The target was a DUF222 domain-containing protein from Actinophytocola.

Target sequence: MSVGNGMGELCGEAEFAELVTAMVNEAAPRLFAVVQELGERVDGRIAAWGMAFEDRADVVCDGATLLGVRSPECACRLLGRDPDVTARLVWVESPPVS

Starting antibody Fv, numbered sequentially along each chain: VH: QVQLKESGPGLVAPSQSLSITCTVSGFSLKDDFVNWVRQPPGKGLEWLGMIRSSGYTDYNSALKSRLSISKDNSKSQVFLKMNSLHTDDTARYYCAREFLMSLEYWGQGTTLTVSS VL: DIQMTQSPASLSASVGETVTITCRASGNLDGFVAWYQQKQGKSPQLLVYYASNLADGVPSRFSGSGSGTQYSLKINSLQPEDFGSYYCQHDDGDVVTFGGGTKLEIK

Computed backbone of the complex, before any changes:
């Protein structure tokens, strides 16, 4: 994903900034967390952070960085195996665009 | 430092029961899963079962009727029991700590011989 | 239960060669595959977890790859200490399954 040069030089600085921002916004992954809930609302903690792309997720958890996890749900399987622990996928809301 | 060590009887007669103890250090059984795996002489690895941090257990379906896994969190010990032993149960028995659905740390294993 | 077929069962190679060991499954594994090395008379040691992530201390000449029903362990530029047995493993959350193993011998 890149801003191409169609005529030998790039557009003006303000136009370039807009193009790069649009490229980033179109390509941006969705930010999520995996939250472990112990028991029935007894306790909870953030066990991992992740970036979700169209066909994979990259995840950081305690003691590991996992690249290329097939989906955010696979991260929940890795972190929610104990019957007394519920792993929840929680998406981070984007702030309003100003 | 994570360590696991198995101890068992070494030699057992057919039809008797096996009890092997896995003593762990460097982690808490309240936080981690422990798996049992065996390896017959000259053969591959066979998963027997696991005990989760909660105490919940899962077993190899082919052996489930003869297996029992339990633990004592305060003693840092996991126990494997197997009933109705056969000579085919002769193997090296391992305990291993799980991390991310993989077996990260293994004990040295203990050999069980079931003589006919 | 998922069936795992590991190939080859045995393999002879020379120091400096590159080898690939393959694990095929009867169903989709979703990347939940680990690889282990076991030297003669020793306990297994974790090499790769979740298909392609190297365990701590594992040399970069080892790499895991694959998706769906087929996964591979590649060893570049074999060293004398790499000879031994290799196993793939899948964990579906409740059941752990090992491949049949591959014995890697010096030619």
């Amino acid at each position: 994903m890149s801003v191409g040069n169609g005529m030998g030089e790039l557009c003006g600085e303000a136009e370039f900034a807009e193009l790069v921002t649009a490229m980033v916004n179109e390509a941006a992954p969705r930010l999520f967390a995996v939250v472990q809930e112990l028991g029935e609302r007894v306790d909870g903690r953030i066990a991992a952070w992740g970036m979700a792309f169209e066909d994979r997720a990259d995840v950081v958890c305690d003691g590991a960085t996992l690249l290329g996890v097939r989906s955010p749900e696979c991260a929940c399987r890795l972190l929610g195996r104990d019957p007394d622990v519920t792993a929840r996928l929680v998406w981070v809301e984007s702030p309003p665009v100003s | 430092q994570v360590q696991l060590k198995e101890s068992g009887p070494g030699l057992v007669a057919p039809s008797q029961s096996l009890s092997i103890t896995c003593t762990v250090s460097g982690f808490s059984l309240k936080d981690d899963f422990v798996n049992w795996v065996r390896q017959p002489p000259g053969k591959g690895l066979e998963w027997l079962g696991m005990i989760r941090s909660s105490g919940y257990t899962d077993y190899n379906s082919a052996l489930k009727s003869r297996l029992s896994i339990s633990k004592d969190n305060s003693k840092s010990q996991v126990f494997l029991k197997m009933n109705s032993l056969h000579t085919d149960d002769t193997a090296r028995y391992y305990c291993a700590r799980e991390f991310l659905m993989s077996l990260e740390y293994w004990g040295q294993g203990t050999t069980l011989t079931v003589s006919s | 239960d998922i069936q795992m077929t590991q190939s080859p069962a045995s393999l002879s190679a020379s120091v400096g060669e590159t080898v690939t060991i393959t694990c095929r499954a009867s169903g989709n594994l979703d990347g939940f595959v680990a690889w282990y090395q076991q030297k003669q008379g020793k306990s297994p040691q974790l090499l790769v977890y979740y298909a392609s992530n190297l365990a701590d201390g594992v040399p970069s000449r080892f790499s895991g790859s694959g998706s769906g029903t087929q996964y591979s362990l590649k060893i570049n530029s074999l060293q004398p200490e790499d000879f031994g047995s290799y196993y793939c493993q899948h964990d579906d959350g409740d059941v752990v399954t090992f491949g049949g193993g591959t014995k890697l011998e010096i030619k």

All structures and binding outcomes here are computed predictions, not experimental measurements.

## Design 1

Heavy-chain Ser54Thr (CDR-H2) with light-chain Tyr50Ser/Asp92Glu (CDR-L2 and CDR-L3) scored below the starting design, which remained the current lead. Neither could be placed reliably on the target, so contacts offered no explanation.

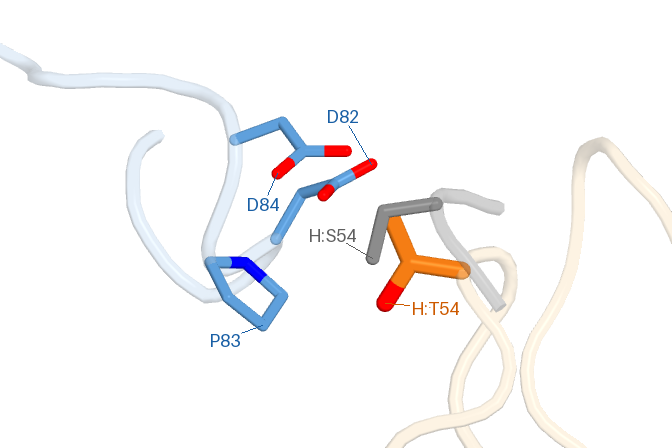
Heavy-chain Ser54Thr, with the old side chain gray, the new one orange, and target Asp82, Pro83 and Asp84 blue. Throughout, dashed lines are the polar contacts of just the one model drawn; the text follows the consensus of the predictions, so the two can differ.

## Design 2

Heavy-chain Glu98Asp (CDR-H3) with light-chain Gly31Asp (CDR-L1) improved predicted binding and became the current lead. A defined pose emerged, with salt bridges from heavy-chain Asp98 to target Arg81 and from light-chain Asp31 to target Arg70. Shortening one acidic side chain and adding another apparently suited these loop arginines, though neither substitution was tested alone.

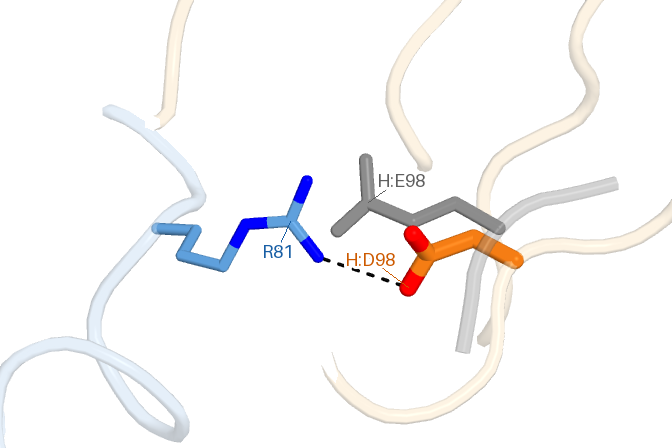
Heavy-chain Glu98Asp with target Arg81.

## Design 3

With heavy-chain Ser53Lys and light-chain Asp31Glu/Phe32Ala, predicted affinity decreased sharply. Previously, heavy-chain Ser53 hydrogen-bonded to target Asp82, light-chain Asp31 paired with target Arg70, and light-chain Phe32 lay against the target's helical Arg77 and Leu78. The variant had no reliable pose and was discarded. Lost hydrogen bonds, a longer acid or the missing ring could each have contributed.

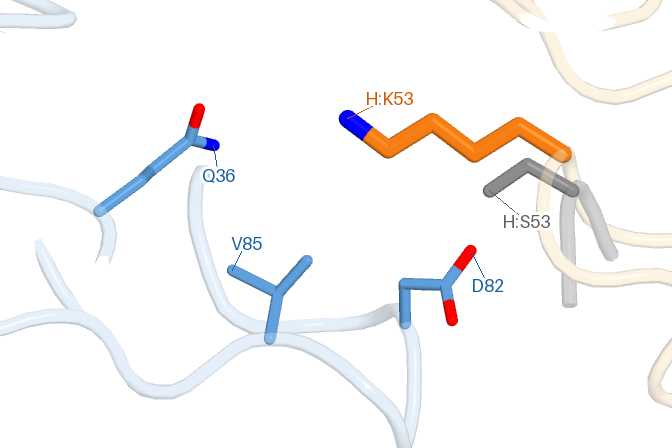
Heavy-chain Ser53Lys with target Gln36, Asp82 and Val85.

## Design 4

Light-chain Tyr50Gln left predicted binding about unchanged and was not adopted. Tyrosine had packed against target Leu66 and Val69, whereas glutamine only grazed Gly68, Val69, Arg70 and Leu78. Elsewhere, new packing on target Leu67 and Cys74 may have offset heavy-chain contacts lost at target Asp82 and Ala64.

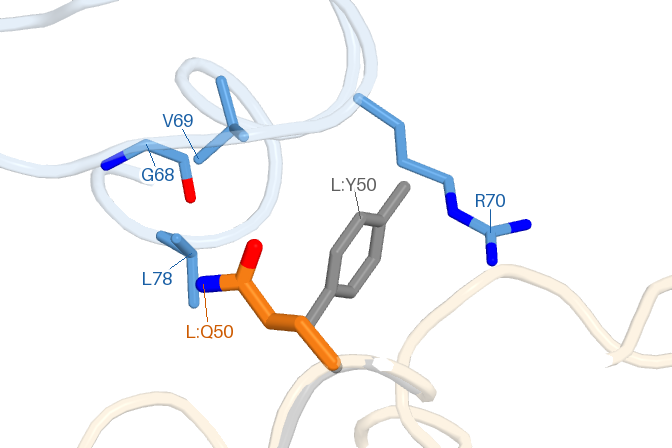
Light-chain Tyr50Gln, with the old binder laid onto the new pose, and target Gly68, Val69, Arg70 and Leu78.

## Design 5

The light-chain framework substitution Tyr49Lys increased predicted affinity and was carried forward. Lysine kept the packing on target Leu66 but lost tyrosine's hydrogen bond to the Thr65 backbone. Light-chain Tyr50 traded contact with target Leu66 for a hydrogen bond to the Arg70 backbone, and heavy-chain Leu100 reached target Leu79. The benefit may therefore have been indirect.

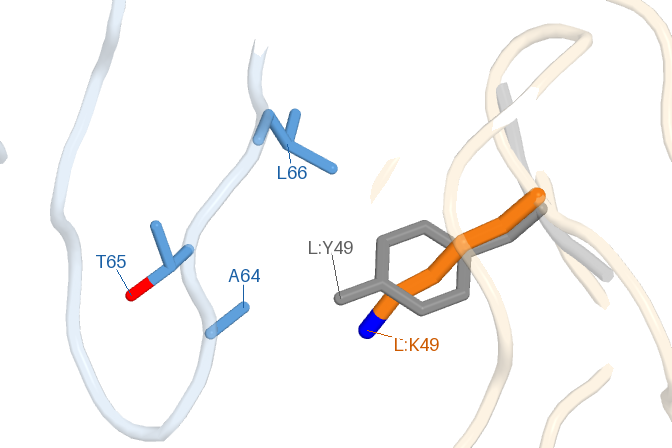
Light-chain Tyr49Lys with target Ala64, Thr65 and Leu66.

## Design 6

Light-chain Leu29Ile, in CDR-L1, scored about level with the current lead and was not kept. Neither isomer made steady target contact, and new packing of light-chain Phe32 on target Cys74 brought no evident benefit.

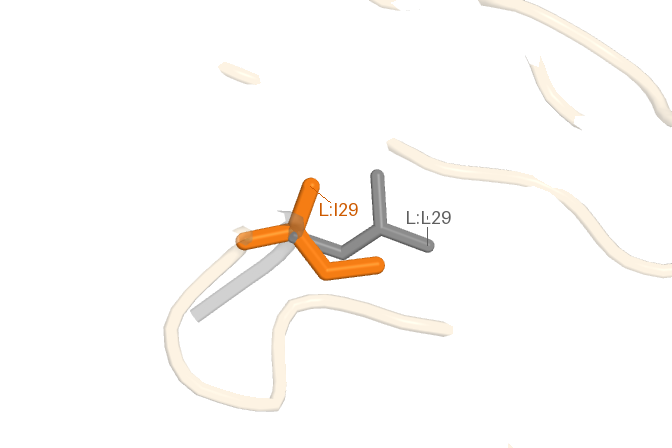
Light-chain Leu29Ile, with no target residue close enough to draw.

## Design 7

Pairing heavy-chain Glu104Asp (CDR-H3) with light-chain Leu29Ile left predicted binding essentially unchanged, and the current lead stood. Neither position engaged the target steadily before or after. Light-chain Phe32 again gained target Cys74, while heavy-chain Ser53 lost its backbone hydrogen bond to target Asp82 and heavy-chain Leu100 lost target Leu79.

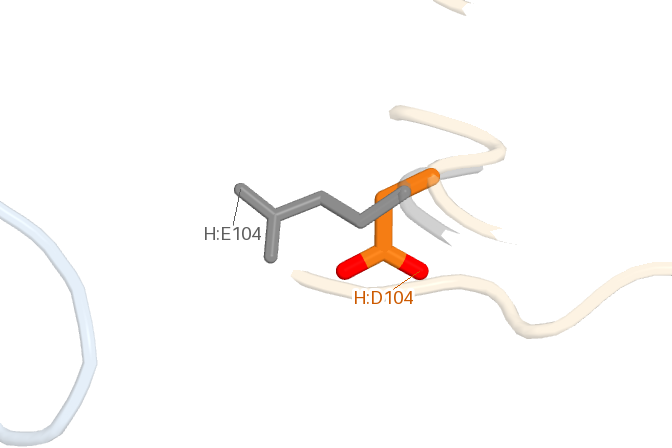
Heavy-chain Glu104Asp, with no target residue near enough to show.

## Design 8

Heavy-chain Leu100Met with light-chain Asp30Gly made predicted binding far weaker, and both were dropped. The leucine had nestled against target Cys61, Leu66, Leu78 and Leu79, and the aspartate had formed a salt bridge with target Arg77. No dependable pose remained. Flexible methionine may have fitted the hydrophobic patch less well, and glycine removed a complementary charge, but their effects could not be separated.

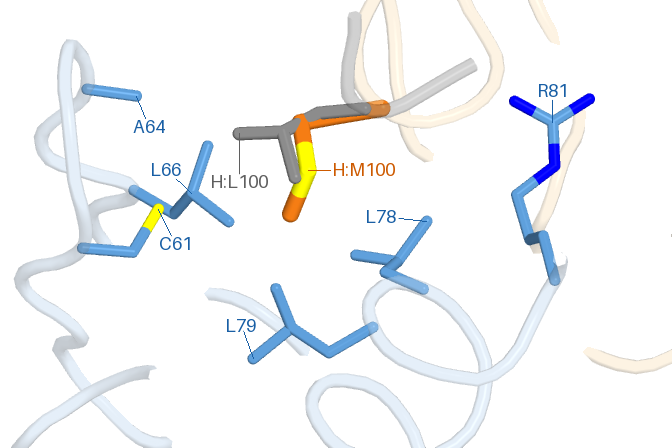
Heavy-chain Leu100Met with target Cys61, Ala64, Leu66, Leu78, Leu79 and Arg81.

## Design 9

Heavy-chain Phe33Trp/Tyr56His (CDR-H1 and CDR-H2) reduced predicted binding and was set aside. Tryptophan retained phenylalanine's packing on target Arg81 and Asp82, but histidine lost tyrosine's contact with Pro83, which heavy-chain Arg52 picked up. Heavy-chain Ser53 and Ser54 lost hydrogen bonds to target Asp82, suggesting that one or both new rings disturbed the fit against this loop.

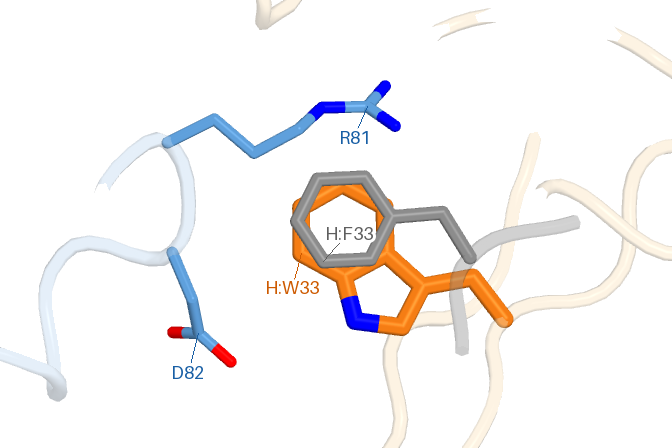
Heavy-chain Phe33Trp with target Arg81 and Asp82.

## Design 10

Heavy-chain Phe99Val (CDR-H3) with light-chain Asn53Lys (CDR-L2) scored far below the current lead and was rejected. The phenylalanine had touched target Ala64, while the asparagine had packed against target Leu66 and hydrogen-bonded to the Leu67 backbone. The variant could not be positioned confidently, and this design alone did not show which substitution mattered.

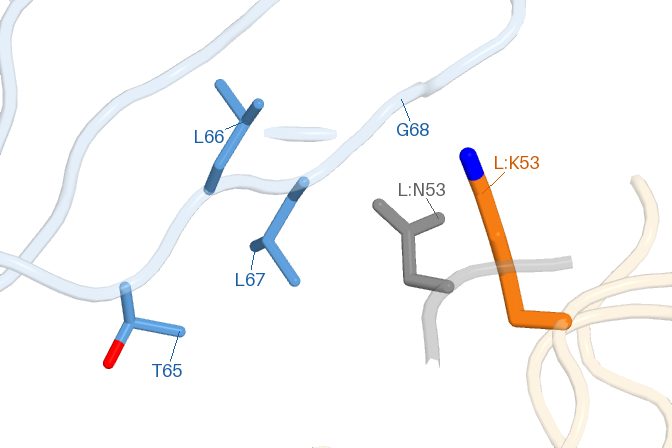
Light-chain Asn53Lys with target Thr65, Leu66, Leu67 and Gly68.

## Design 11

After heavy-chain Tyr56Phe/Phe99Val, predicted affinity was about the same, and the current lead stayed. Phe56 packed on target Pro83 as tyrosine had, while Val99 lost the contact with target Ala64. Since valine was tolerated here, light-chain Asn53Lys was the likelier cause of the drop in design 10.

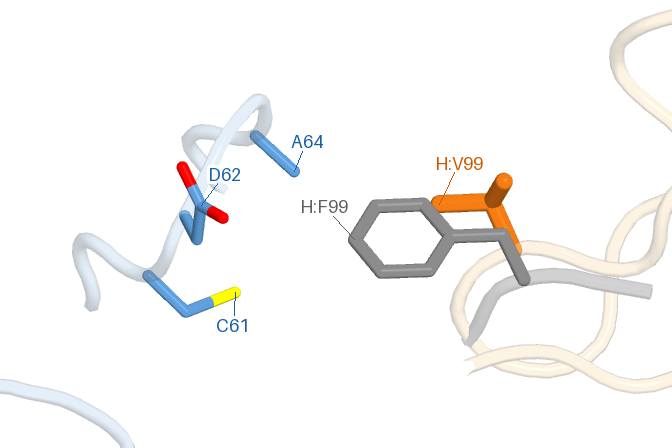
Heavy-chain Phe99Val with target Cys61, Asp62 and Ala64.

## Design 12

Heavy-chain Asp58Ser (CDR-H2) with light-chain Tyr50Gln gave stronger predicted binding and became the current lead. Heavy-chain position 58 had no steady target contact either way. The tyrosine had contacted target Val69, Leu78 and the Arg70 backbone; glutamine instead packed on Leu67 and Leu78. Light-chain Lys49 gained target Leu67 and heavy-chain Ser54 gained target Asp84. Meanwhile, light-chain Asn53 lost its packing on target Leu66 and its bond to Leu67, and heavy-chain Ser53 lost its backbone bond to target Asp82.

Tyr50Gln alone had been neutral, so the gain may have depended on removing the aspartate's charge or on the light-chain Lys49 now present.

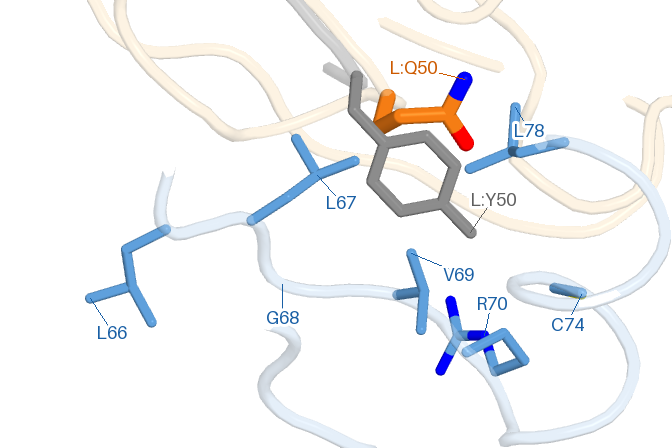
Light-chain Tyr50Gln with target Leu66 through Arg70, Cys74 and Leu78.

## Design 13

With heavy-chain Tyr56Phe and light-chain Val33Leu/Val96Ser (CDR-L1 and CDR-L3), predicted affinity increased, and all three entered the current lead. The ring still rested on target Pro83 without its hydroxyl, now joined by heavy-chain Arg52. Neither light-chain position contacted the target steadily before or after. They may have adjusted the binder's loops, but no single substitution could be credited.

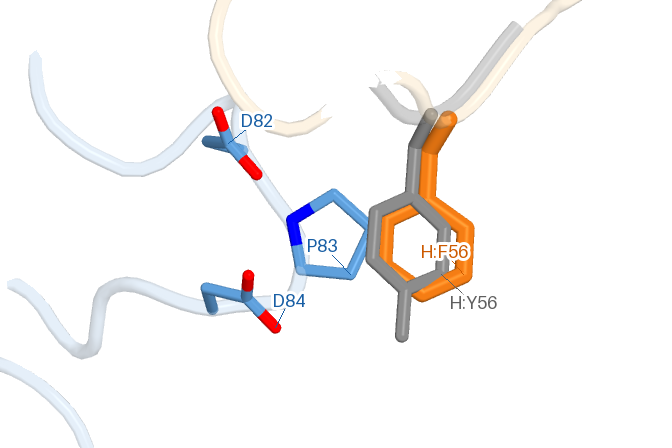
Heavy-chain Tyr56Phe with target Asp82, Pro83 and Asp84.

## Design 14

Light-chain Asn53Arg/Asp91Asn greatly reduced predicted binding and was not retained. In the current lead, Asn53 packed on the target strand at Leu67 and Gly68 and hydrogen-bonded to the Gly68 backbone; arginine shifted both kinds of contact to Leu66. In CDR-L3, neutral Asn91 merely brushed target Arg81, where aspartate had formed a salt bridge. Heavy-chain Leu100 also moved from target Leu78 and Leu79 to Leu67. Either the lost charge or the altered strand contact could have been costly.

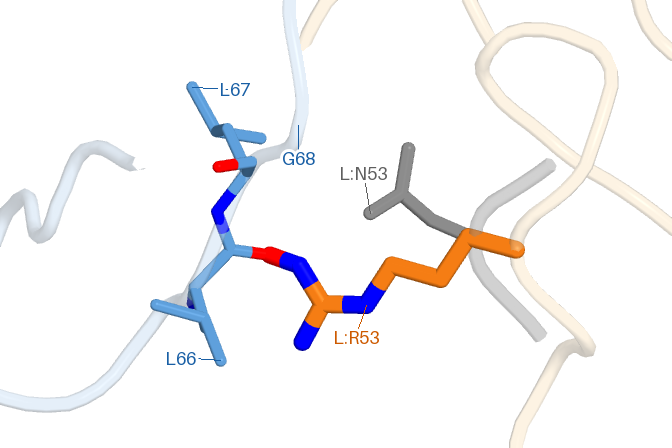
Light-chain Asn53Arg with target Leu66, Leu67 and Gly68.

## Design 15

Light-chain Asn53Phe alone scored far below the current lead and was discarded. The ring packed on target Gly68 and Val69 but lacked asparagine's hydrogen bond to the Gly68 backbone. Light-chain Gln50 lost target Leu67 and heavy-chain Phe33 lost target Asp82, and new hydrogen bonds to target Arg70 did not compensate. Together with the lysine and arginine designs, this suggested that the strand suited a compact, neutral hydrogen-bonding partner.

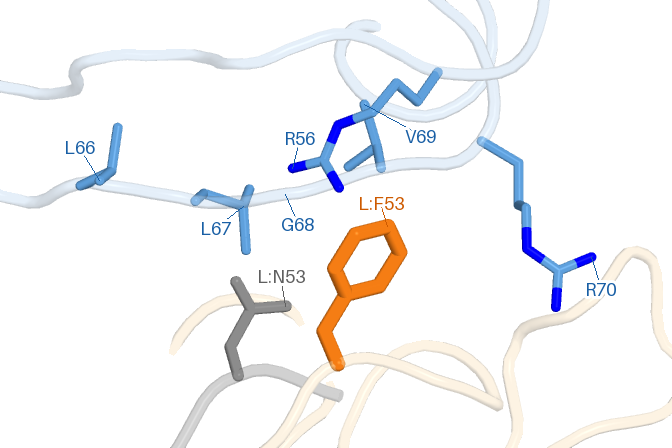
Light-chain Asn53Phe with target Arg56 and Leu66 through Arg70.

## Design 16

For heavy-chain Phe33Met/Ser54Glu with light-chain Asp30Pro, predicted binding was much weaker, leaving the current lead in place. The phenylalanine had packed on target Arg81 and Asp82, the serine had hydrogen-bonded to Asp82 and touched Asp84, and the aspartate had paired with Arg77. No trustworthy pose survived. Glutamate beside the target's aspartates, a lost salt bridge and a missing ring were all plausible causes.

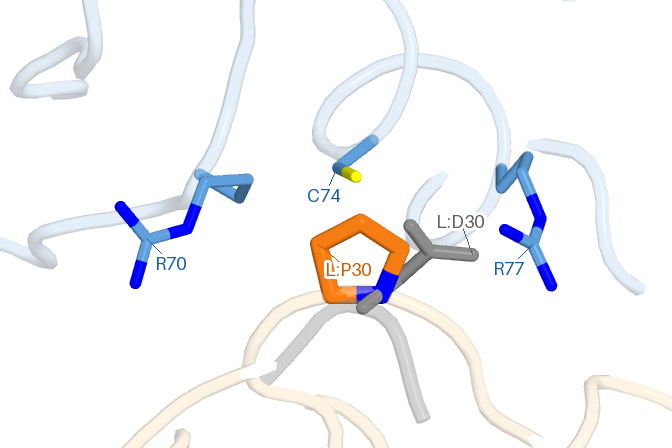
Light-chain Asp30Pro, with the variant laid onto the earlier design's pose, and target Arg70, Cys74 and Arg77.

## What the predictions favored

Design 13 was best overall, with far stronger predicted binding than the start and a confidently modelled interface. It carried heavy-chain Tyr56Phe/Asp58Ser/Glu98Asp and light-chain Gly31Asp/Val33Leu/Tyr49Lys/Tyr50Gln/Val96Ser.

Final sequence: VH: QVQLKESGPGLVAPSQSLSITCTVSGFSLKDDFVNWVRQPPGKGLEWLGMIRSSGFTSYNSALKSRLSISKDNSKSQVFLKMNSLHTDDTARYYCARDFLMSLEYWGQGTTLTVSS VL: DIQMTQSPASLSASVGETVTITCRASGNLDDFLAWYQQKQGKSPQLLVKQASNLADGVPSRFSGSGSGTQYSLKINSLQPEDFGSYYCQHDDGDVSTFGGGTKLEIK

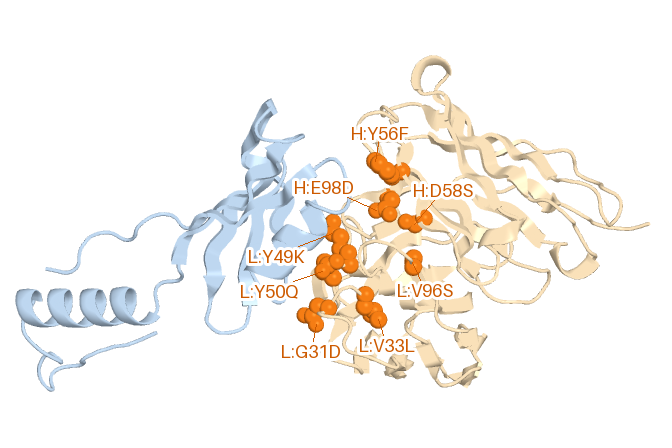
The final complex, with the target pale blue, the binder pale orange and side chains that differ from the start as orange spheres.

The predictions favored aspartates facing the target's arginines: light-chain Asp30 at Arg77, light-chain Asp31 at Arg70, and heavy-chain Asp98 with light-chain Asp91 at Arg81. The target helix around Leu78 suited hydrophobic side chains, supplied by heavy-chain Leu100 and Met101 and light-chain Phe32.

Along the target's Arg81 to Asp84 loop, the favored heavy-chain residues were small hydrogen-bonding serines at 53 and 54, phenyl rings at 33 and 56, and Arg52 bonding to the backbone. The target strand at Leu67 and Gly68 was best served by light-chain Asn53, with Lys49 and Gln50 packing alongside.

The predictions argued most clearly against large or positively charged replacements for light-chain Asn53. From combined substitutions only, they also disfavored removing the salt-bridging aspartates, putting long charged residues in place of those serines, and replacing heavy-chain Phe33, heavy-chain Leu100 or light-chain Phe32.